Biochemist: The starting design is an antibody Fv against a helix-turn-helix domain-containing protein from Pseudomonadota.

Target: MSNYQDRLQAEIERVGVTHLSRKLGIARNTLYNWSEKANVPLDKLMAMGEHGLDVTYVITGNHTLPAQYSEQDIAIADSIKKLDPIIRNFIMKGLEL

Starting Fv: VH: QVQLQESGPGLVKPSETLSLTCTVSGFSVSKFATHWVRQAPGKGLEWLGVIYRDGRTHYNTPFTSRLTISVDTSKNQFSLKLSSVTAADTAVYYCARETRGPLDHWGQGTLVTVSS VL: EIVLTQSPDFQSVTPKEKVTITCRASQSVDTDLHWYQQKPDQSPKLLIKHTTELASGIPSRFSGSGSGTDFTLTINSLEAEDAATYYCQQHDDFSSTFGQGTKLEIK

Predicted complex (target, then binder):
Amino acid sequence: MSNYQDRLQAEIERVGVTHLSRKLGIARNTLYNWSEKANVPLDKLMAMGEHGLDVTYVITGNHTLPAQYSEQDIAIADSIKKLDPIIRNFIMKGLEL
Amino acid sequence: QVQLQESGPGLVKPSETLSLTCTVSGFSVSKFATHWVRQAPGKGLEWLGVIYRDGRTHYNTPFTSRLTISVDTSKNQFSLKLSSVTAADTAVYYCARETRGPLDHWGQGTLVTVSS
Amino acid sequence: EIVLTQSPDFQSVTPKEKVTITCRASQSVDTDLHWYQQKPDQSPKLLIKHTTELASGIPSRFSGSGSGTDFTLTINSLEAEDAATYYCQQHDDFSSTFGQGTKLEIK
Repeated sequence: MSNYQDRLQAEIERVGVTHLSRKLGIARNTLYNWSEKANVPLDKLMAMGEHGLDVTYVITGNHTLPAQYSEQDIAIADSIKKLDPIIRNFIMKGLEL
Repeated sequence: QVQLQESGPGLVKPSETLSLTCTVSGFSVSKFATHWVRQAPGKGLEWLGVIYRDGRTHYNTPFTSRLTISVDTSKNQFSLKLSSVTAADTAVYYCARETRGPLDHWGQGTLVTVSS
Repeated sequence: EIVLTQSPDFQSVTPKEKVTITCRASQSVDTDLHWYQQKPDQSPKLLIKHTTELASGIPSRFSGSGSGTDFTLTINSLEAEDAATYYCQQHDDFSSTFGQGTKLEIK
């Protein structure tokens, strides 16, 4: 189980520290310091949400899913995540993802 | 004390899969991104890919069809598999930890030779 | 893809001289440019991070400068142990590239 700080760090990393830094006009080191201290200002967290960060996941631990995905779609995705990484990679490449 | 150590077979036959493990200590694989980098004899450093703390990977373009990087959090280990190897894949392979961008800790490297 | 081109590829230098190595990026990397030193039969070692910041334990004779596309590593008063190959590296959010390397030898 991840905590808030871990989820914030992971999302900043996934979205891209350089990308967020350029979009927000904020130094990379400031972003790193915020994530390490878990003290990002709320308005900055919301601004990161506008540039790709999943704020719901950071706050709650649950990813935002578009409403058009069915329970079967989610179950298929979860099953793929549990596969051996080599097998998963082949499947993802076969699907051009 | 942060340490990374590569291990695996030193000799791999052409067309087979090269398989390496990076065993780390002094940090959790769930807290840092880790990279794989290789260096052919007498040549420069070539970035292979990265695995982020959440398990997501990105690979250098020439390797996207052949490379798999994975993590085993229970063993505090990373792994690399490179399929369909040729003599051009002969190199020293390094794992390295990223801290805020740069790769600040490197393993000692392991030579893998691809030969008939 | 961002290509890093180092200059020179090779340099033979006299101890105590000032050495300058350049790294040119094919597009701006802001200050996200790092330098590594690799001695024969050793792993690379982080030398300078974020263009100008000395890594822990690195002597002050090493310095870095630049921004955007043009970067410089300077060794003020070269020492014998500085004979090595030097690499620049850029770290994009999802990828990285290294320069081709600059080999320094002592005359």

How does it sit?

Structural biologist: Every structure and binding effect here is computed, not measured. Numbering runs sequentially along each chain. VH Lys31, Tyr52, Arg53 and Arg56 line the target's helix from Asp6 to Arg14, while VH Arg100 reaches its Asn29, Tyr32, Asn33 and Glu36. VL Asp30 and Asp32 pair with target Arg22 and Arg28, and VL Asp93 hydrogen-bonds to the target's backbone from Val17 to His19.

Biochemist: What does the first step, VH Tyr59Gly, do?

Structural biologist: This CDR-H2 tyrosine has no lasting contact with the target, and predicted binding is essentially unchanged. Glycine makes none either, so the ring seems dispensable to the interface. Tyrosine stays.

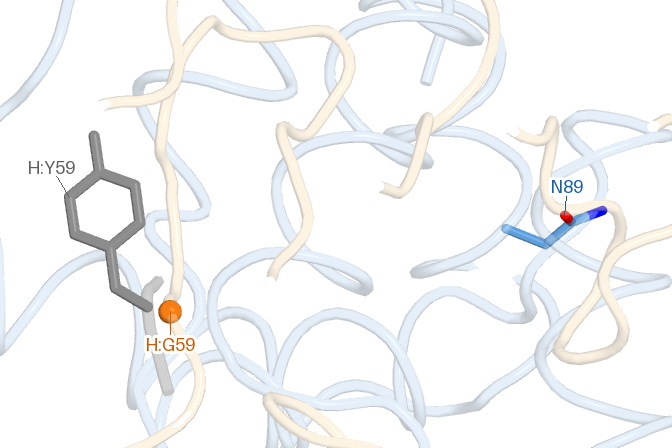
VH Tyr59Gly with target Asn89, showing the old side chain in gray, the new in orange and target residues in blue. Dashes in these pictures mark polar contacts in a single prediction; only those that persist from model to model count as bonds in the text.

Biochemist: And VL Phe94His, in CDR-L3?

Structural biologist: Phenylalanine grazes the target from Glu13 to Gly16. Histidine comes out ahead in the prediction and is kept. It only brushes target Arg14, but VH Arg53 gains packing and a backbone hydrogen bond with target Glu13, although the acidic VH Asp54 also nears that glutamate. A smaller, polar ring may let the neighbouring loop settle closer.

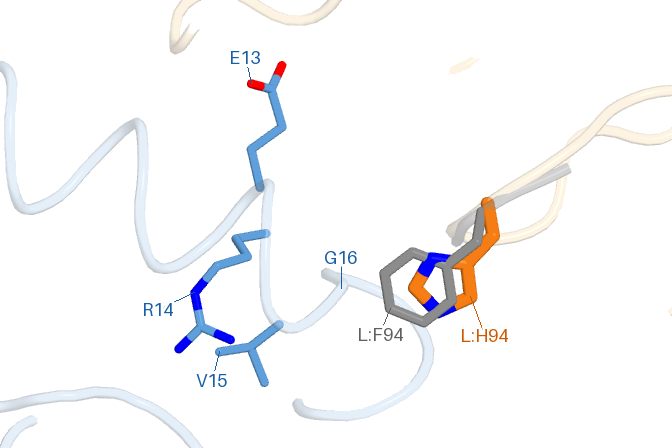
VL Phe94His beside target Glu13, Arg14, Val15 and Gly16.

Biochemist: What about VL Asp30Trp?

Structural biologist: This CDR-L1 aspartate forms a salt bridge with target Arg22. The substitution comes out level with the best design so far and is set aside. Tryptophan lies against the same arginine, so aromatic packing may compensate for the lost charge pair.

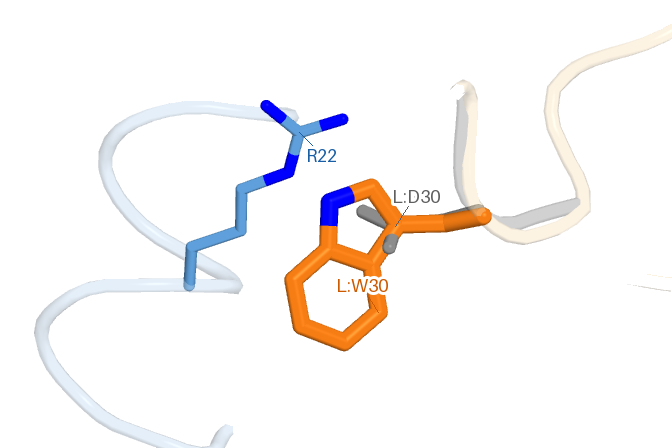
VL Asp30Trp with target Arg22, the old binder overlaid on the new pose.

Biochemist: How does VH Arg56Trp fare?

Structural biologist: The arginine, in CDR-H2, rests against target Arg14. Tryptophan is predicted to impair binding and is dropped. It still meets Arg14, and VL His94 gains a hydrogen bond to target Glu13's backbone, but VH Arg53 loses its backbone bond with that residue. The bulky ring may unsettle the loop.

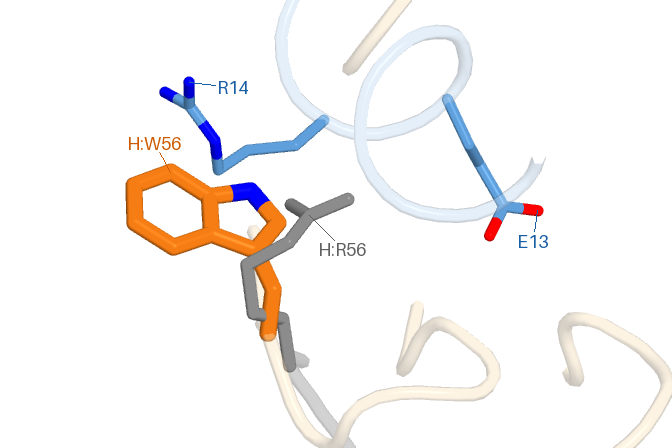
VH Arg56Trp near target Glu13 and Arg14.

Biochemist: And VH Tyr52Leu, in the same loop?

Structural biologist: Tyrosine packs against target Glu13. Leucine comes out far ahead in the prediction and is carried forward. It preserves that packing, while VL His94 bonds to Glu13's backbone and VH Asp54 no longer sits close to its negative charge. The smaller side chain probably allows a better fit here, outweighing a lost bond from VL Asp32 to target Thr18 and the approach of VH Arg56 to the similarly charged target Arg14.

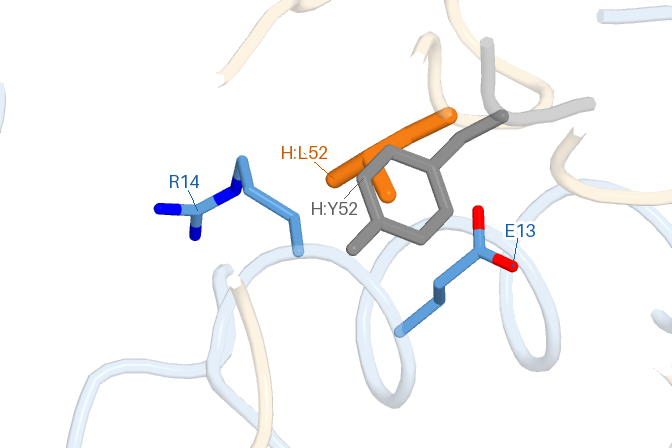
VH Tyr52Leu with target Glu13 and Arg14.

Biochemist: What happens with VH Ala33Lys?

Structural biologist: This CDR-H1 alanine only just reaches target Glu13. Lysine falls behind in the prediction, so alanine stays. Lysine presses against the glutamate without forming a salt bridge, which suggests added bulk with little electrostatic reward.

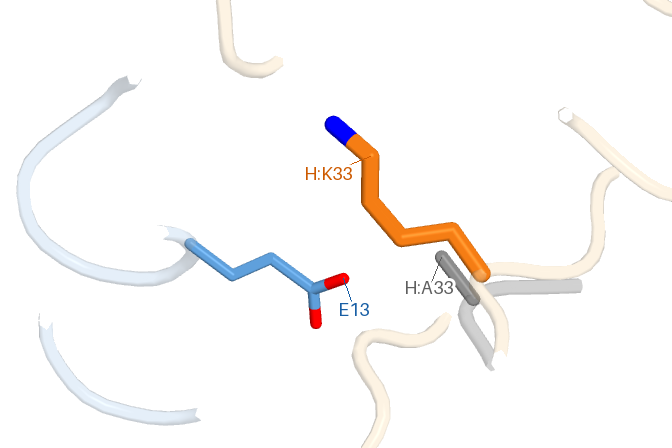
VH Ala33Lys beside target Glu13.

Biochemist: What about VH Thr99Tyr, in CDR-H3?

Structural biologist: Threonine has no consistent partner on the target. Tyrosine is predicted to improve binding and joins the best design so far. It packs against target Glu36 and hydrogen-bonds to it, apparently spanning a gap that threonine is too short to cross.

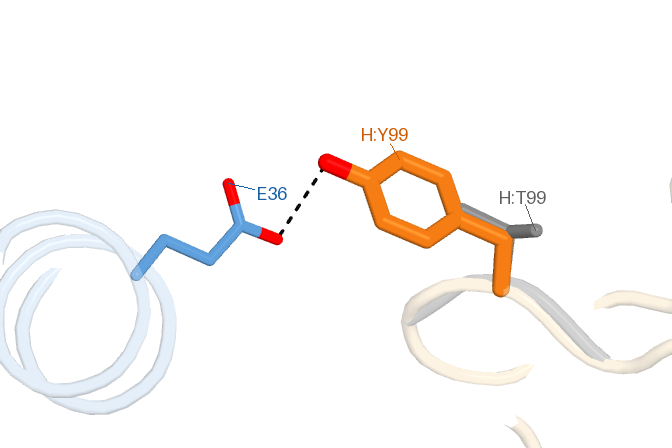
VH Thr99Tyr with target Glu36, the old binder overlaid on the new pose.

Biochemist: With that tyrosine in place, what does VH Ala33Lys do?

Structural biologist: Alanine still skims target Glu13, and lysine again comes out behind in the prediction and is discarded. It packs against Glu13 as before. VH Arg53 gains a hydrogen bond to target Gln9 and VL Asp30 a salt bridge to target Arg28, but VL His94 loses its bond to Glu13's backbone. Crowding remains a plausible cause.

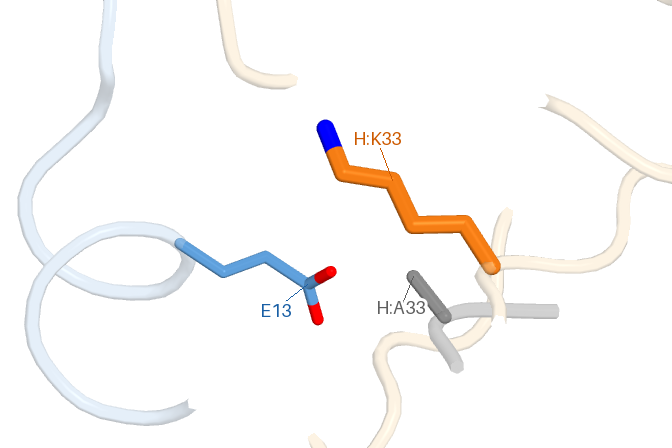
VH Ala33Lys with target Glu13.

Biochemist: And VL His94Tyr?

Structural biologist: Histidine now hydrogen-bonds to the backbone of target Glu13 and Arg14. The substitution is predicted to impair binding, so histidine remains. Tyrosine bonds to the backbone of Arg14 and Val15 instead, while VH Lys31 and Arg53 add contacts with target Asp6 and Gln9. With phenylalanine also trailing histidine, this spot seems to suit the smaller ring.

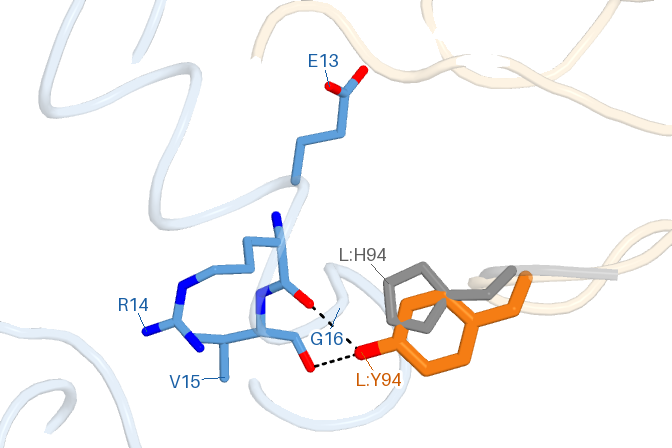
VL His94Tyr alongside target Glu13 to Gly16.

Biochemist: What comes of VL Thr31Asp?

Structural biologist: This CDR-L1 threonine makes no stable target contact. The prediction hardly moves, and threonine is retained. Aspartate forms a salt bridge with target Arg28; elsewhere, VH Lys31 gains packing against target Asp6 and VL Asp93 loses it against target Val17. Arg28 already pairs with VL Asp32, so another acid may add little.

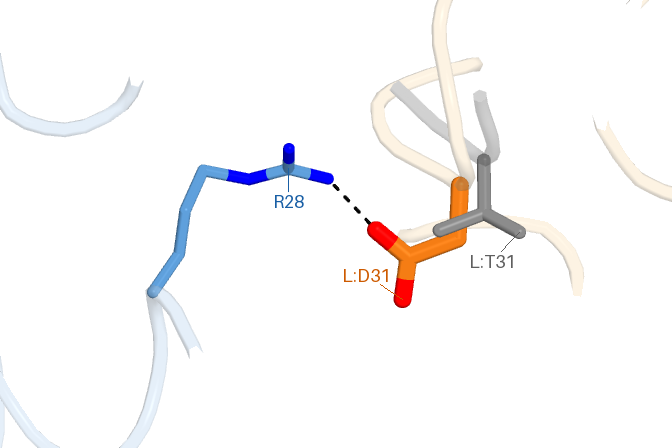
VL Thr31Asp near target Arg28.

Biochemist: And next door, VL Asp30Glu?

Structural biologist: Aspartate pairs with target Arg22. Predicted binding stays about the same, so the substitution is not kept. Glutamate makes the same salt bridge, suggesting that the flexible arginine accommodates either length.

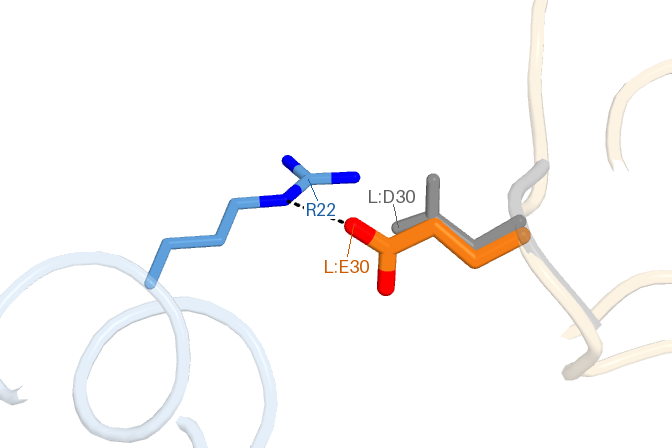
VL Asp30Glu beside target Arg22.

Biochemist: What does the reversal VH Leu52Tyr do?

Structural biologist: Leucine lies against target Glu13. Restoring tyrosine puts the design far behind in the prediction, and leucine stays. The ring also packs there, but VH Asp54 again approaches Glu13 and VL His94 loses its bond to that residue's backbone. Contacts with target Asn29 and Val17 are lost too, despite new bonds to Gln9 and Arg28. This mirrors the earlier step and supports the idea that tyrosine spoils the fit around Glu13.

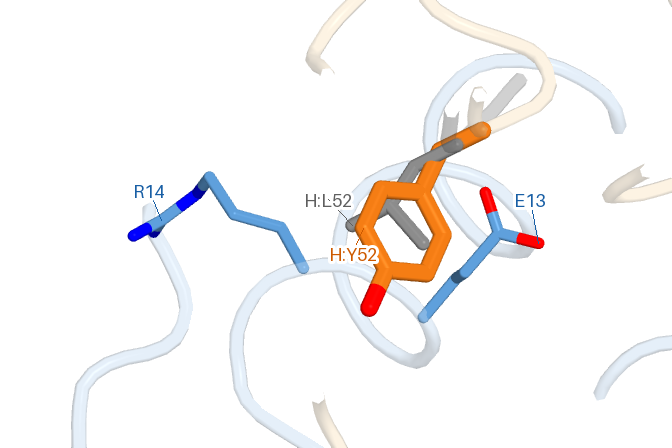
VH Leu52Tyr with target Glu13 and Arg14.

Biochemist: How about VH Arg53Asp?

Structural biologist: Arginine lies along target Gln9, Ala10 and Glu13, making a salt bridge and a backbone hydrogen bond with the glutamate. Aspartate is predicted to impair binding greatly and is rejected. The Fv adopts a different pose, in which aspartate bonds to target Thr18. Placing an acid opposite Glu13 probably turns attraction into repulsion.

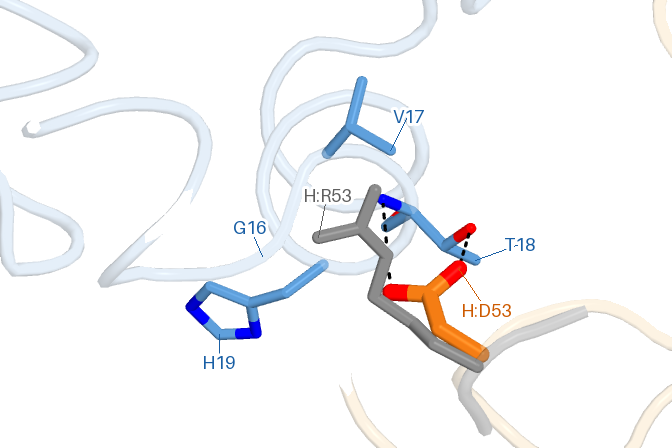
VH Arg53Asp with target Gly16 to His19, the old binder overlaid on the new pose.

Biochemist: And VH His58Tyr?

Structural biologist: This CDR-H2 histidine has no regular contact with the target. The two versions come out about even in the prediction, so histidine stays. Tyrosine merely brushes target Arg14, probably too lightly to matter.

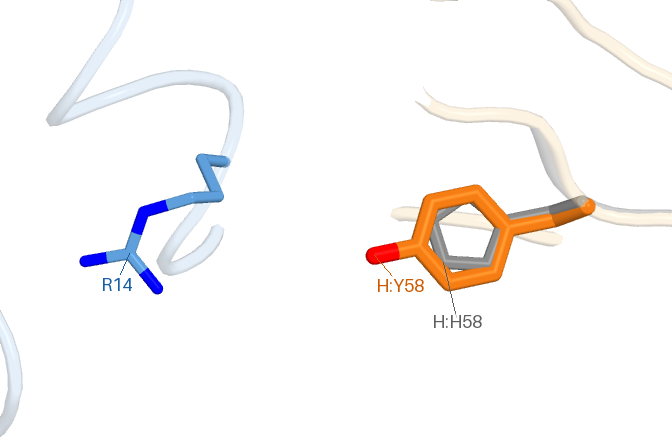
VH His58Tyr near target Arg14.

Biochemist: What happens with VH Arg53Ser?

Structural biologist: Arginine holds target Glu13 while covering Gln9 and Ala10. Serine comes out behind in the prediction and is dropped. It hydrogen-bonds to Glu13 but offers neither the salt bridge nor the packing. The pose shifts, adding contacts with target Gln9 and Arg28, but VH Asp54 nears Glu13 and VL His94 loses its bond there. Hydrogen bonding alone apparently cannot replace arginine's charge and reach.

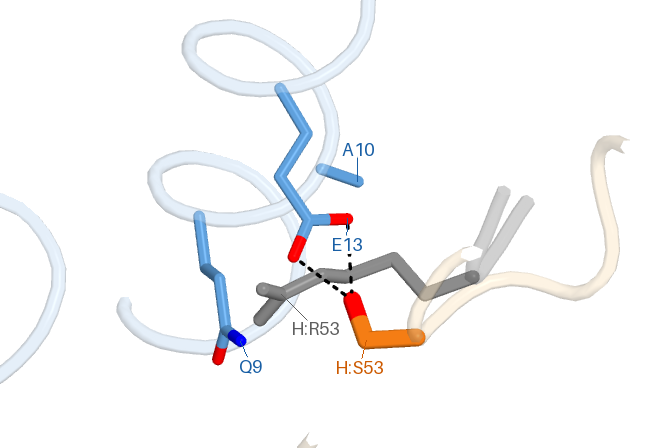
VH Arg53Ser with target Gln9, Ala10 and Glu13.

Biochemist: What about VH Tyr59Phe?

Structural biologist: Tyrosine still has no firm target contact, and removing its hydroxyl makes no appreciable difference to predicted binding. Phenylalanine finds no partner either, consistent with the glycine result, and is not adopted.

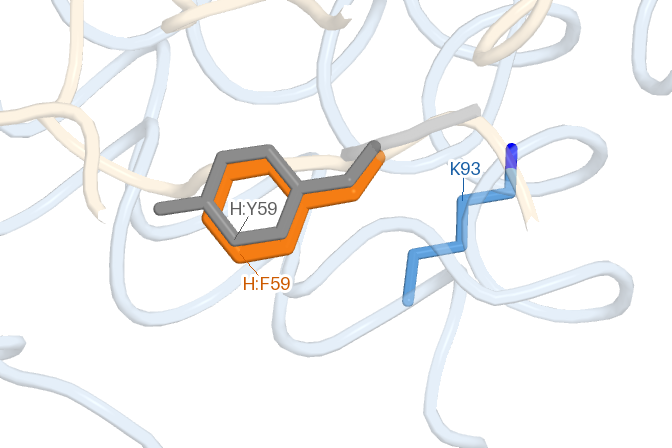
VH Tyr59Phe with target Lys93.

Biochemist: How does VH Ala33Tyr fare?

Structural biologist: Alanine sits just within reach of target Glu13. Tyrosine comes out far behind in the prediction, so alanine remains. The new side chain packs against Glu13 and hydrogen-bonds to it, but the pose shifts. VH Lys31 loses its salt bridge to target Asp6, and VH Leu52 and Arg53 lose their packing against target Glu13 and Ala10 respectively. As with lysine, there seems to be too little room.

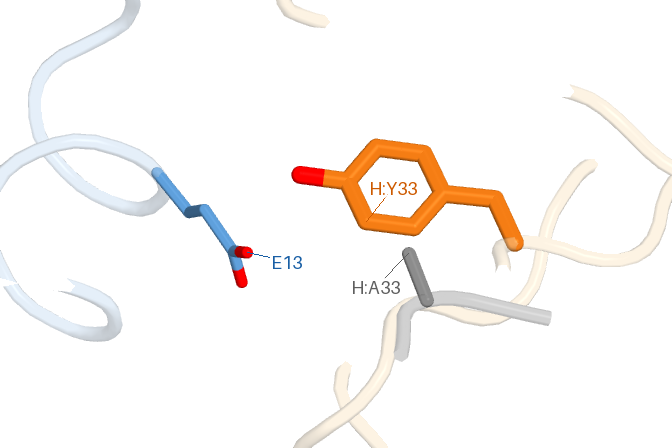
VH Ala33Tyr beside target Glu13.

Biochemist: And VL Asp32Glu?

Structural biologist: This CDR-L1 aspartate rests against target Arg28 and forms a salt bridge with it. The prediction is much the same, and aspartate stays. Glutamate reproduces both contacts, so the extra length appears to be tolerated.

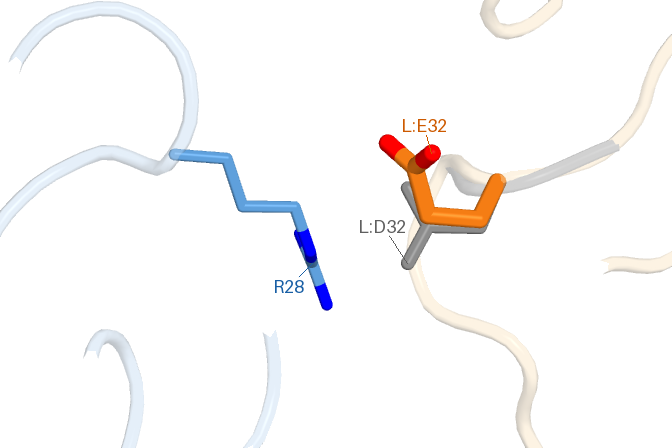
VL Asp32Glu with target Arg28, the old binder overlaid on the new pose.

Biochemist: Which design is best overall?

Structural biologist: The one combining VL Phe94His, VH Tyr52Leu and VH Thr99Tyr. It comes out far ahead of the start in the prediction, with a confidently modelled interface.

Its sequence: VH: QVQLQESGPGLVKPSETLSLTCTVSGFSVSKFATHWVRQAPGKGLEWLGVILRDGRTHYNTPFTSRLTISVDTSKNQFSLKLSSVTAADTAVYYCAREYRGPLDHWGQGTLVTVSS VL: EIVLTQSPDFQSVTPKEKVTITCRASQSVDTDLHWYQQKPDQSPKLLIKHTTELASGIPSRFSGSGSGTDFTLTINSLEAEDAATYYCQQHDDHSSTFGQGTKLEIK

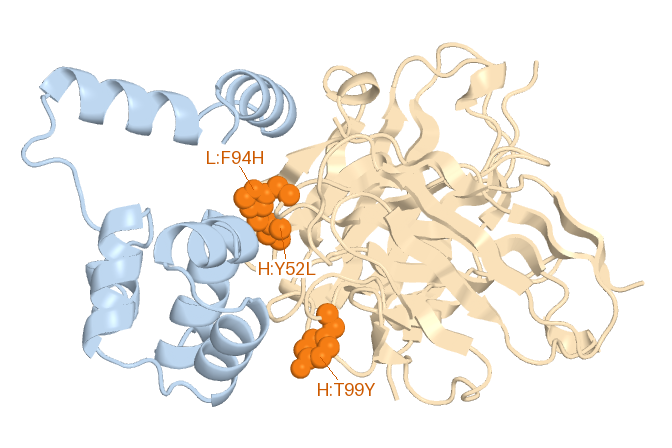
The final complex, with the target pale blue, the binder pale orange and side chains that differ from the start as orange spheres.

Biochemist: So what does this target want from a binder?

Structural biologist: Above all, the predictions favor an uncrowded fit around target Glu13: a long, positive arginine at VH 53, leucine rather than tyrosine at VH 52, a small alanine at VH 33, and a compact histidine at VL 94 bonding to the target's backbone. They also favor tyrosine at VH 99, reaching target Glu36.

Acids at VL 30 and 32 meet target Arg22 and Arg28, though either length serves and VL 30 also accepts tryptophan. VH Lys31, VH Arg100 and VL Asp93 supply further modelled contacts, but no substitution tests their importance.

The predictions argue against bulk at VH 33, an acid or a short side chain at VH 53, tryptophan at VH 56 and larger rings at VL 94. A new contact seems to help only if the arrangement around target Glu13 survives it.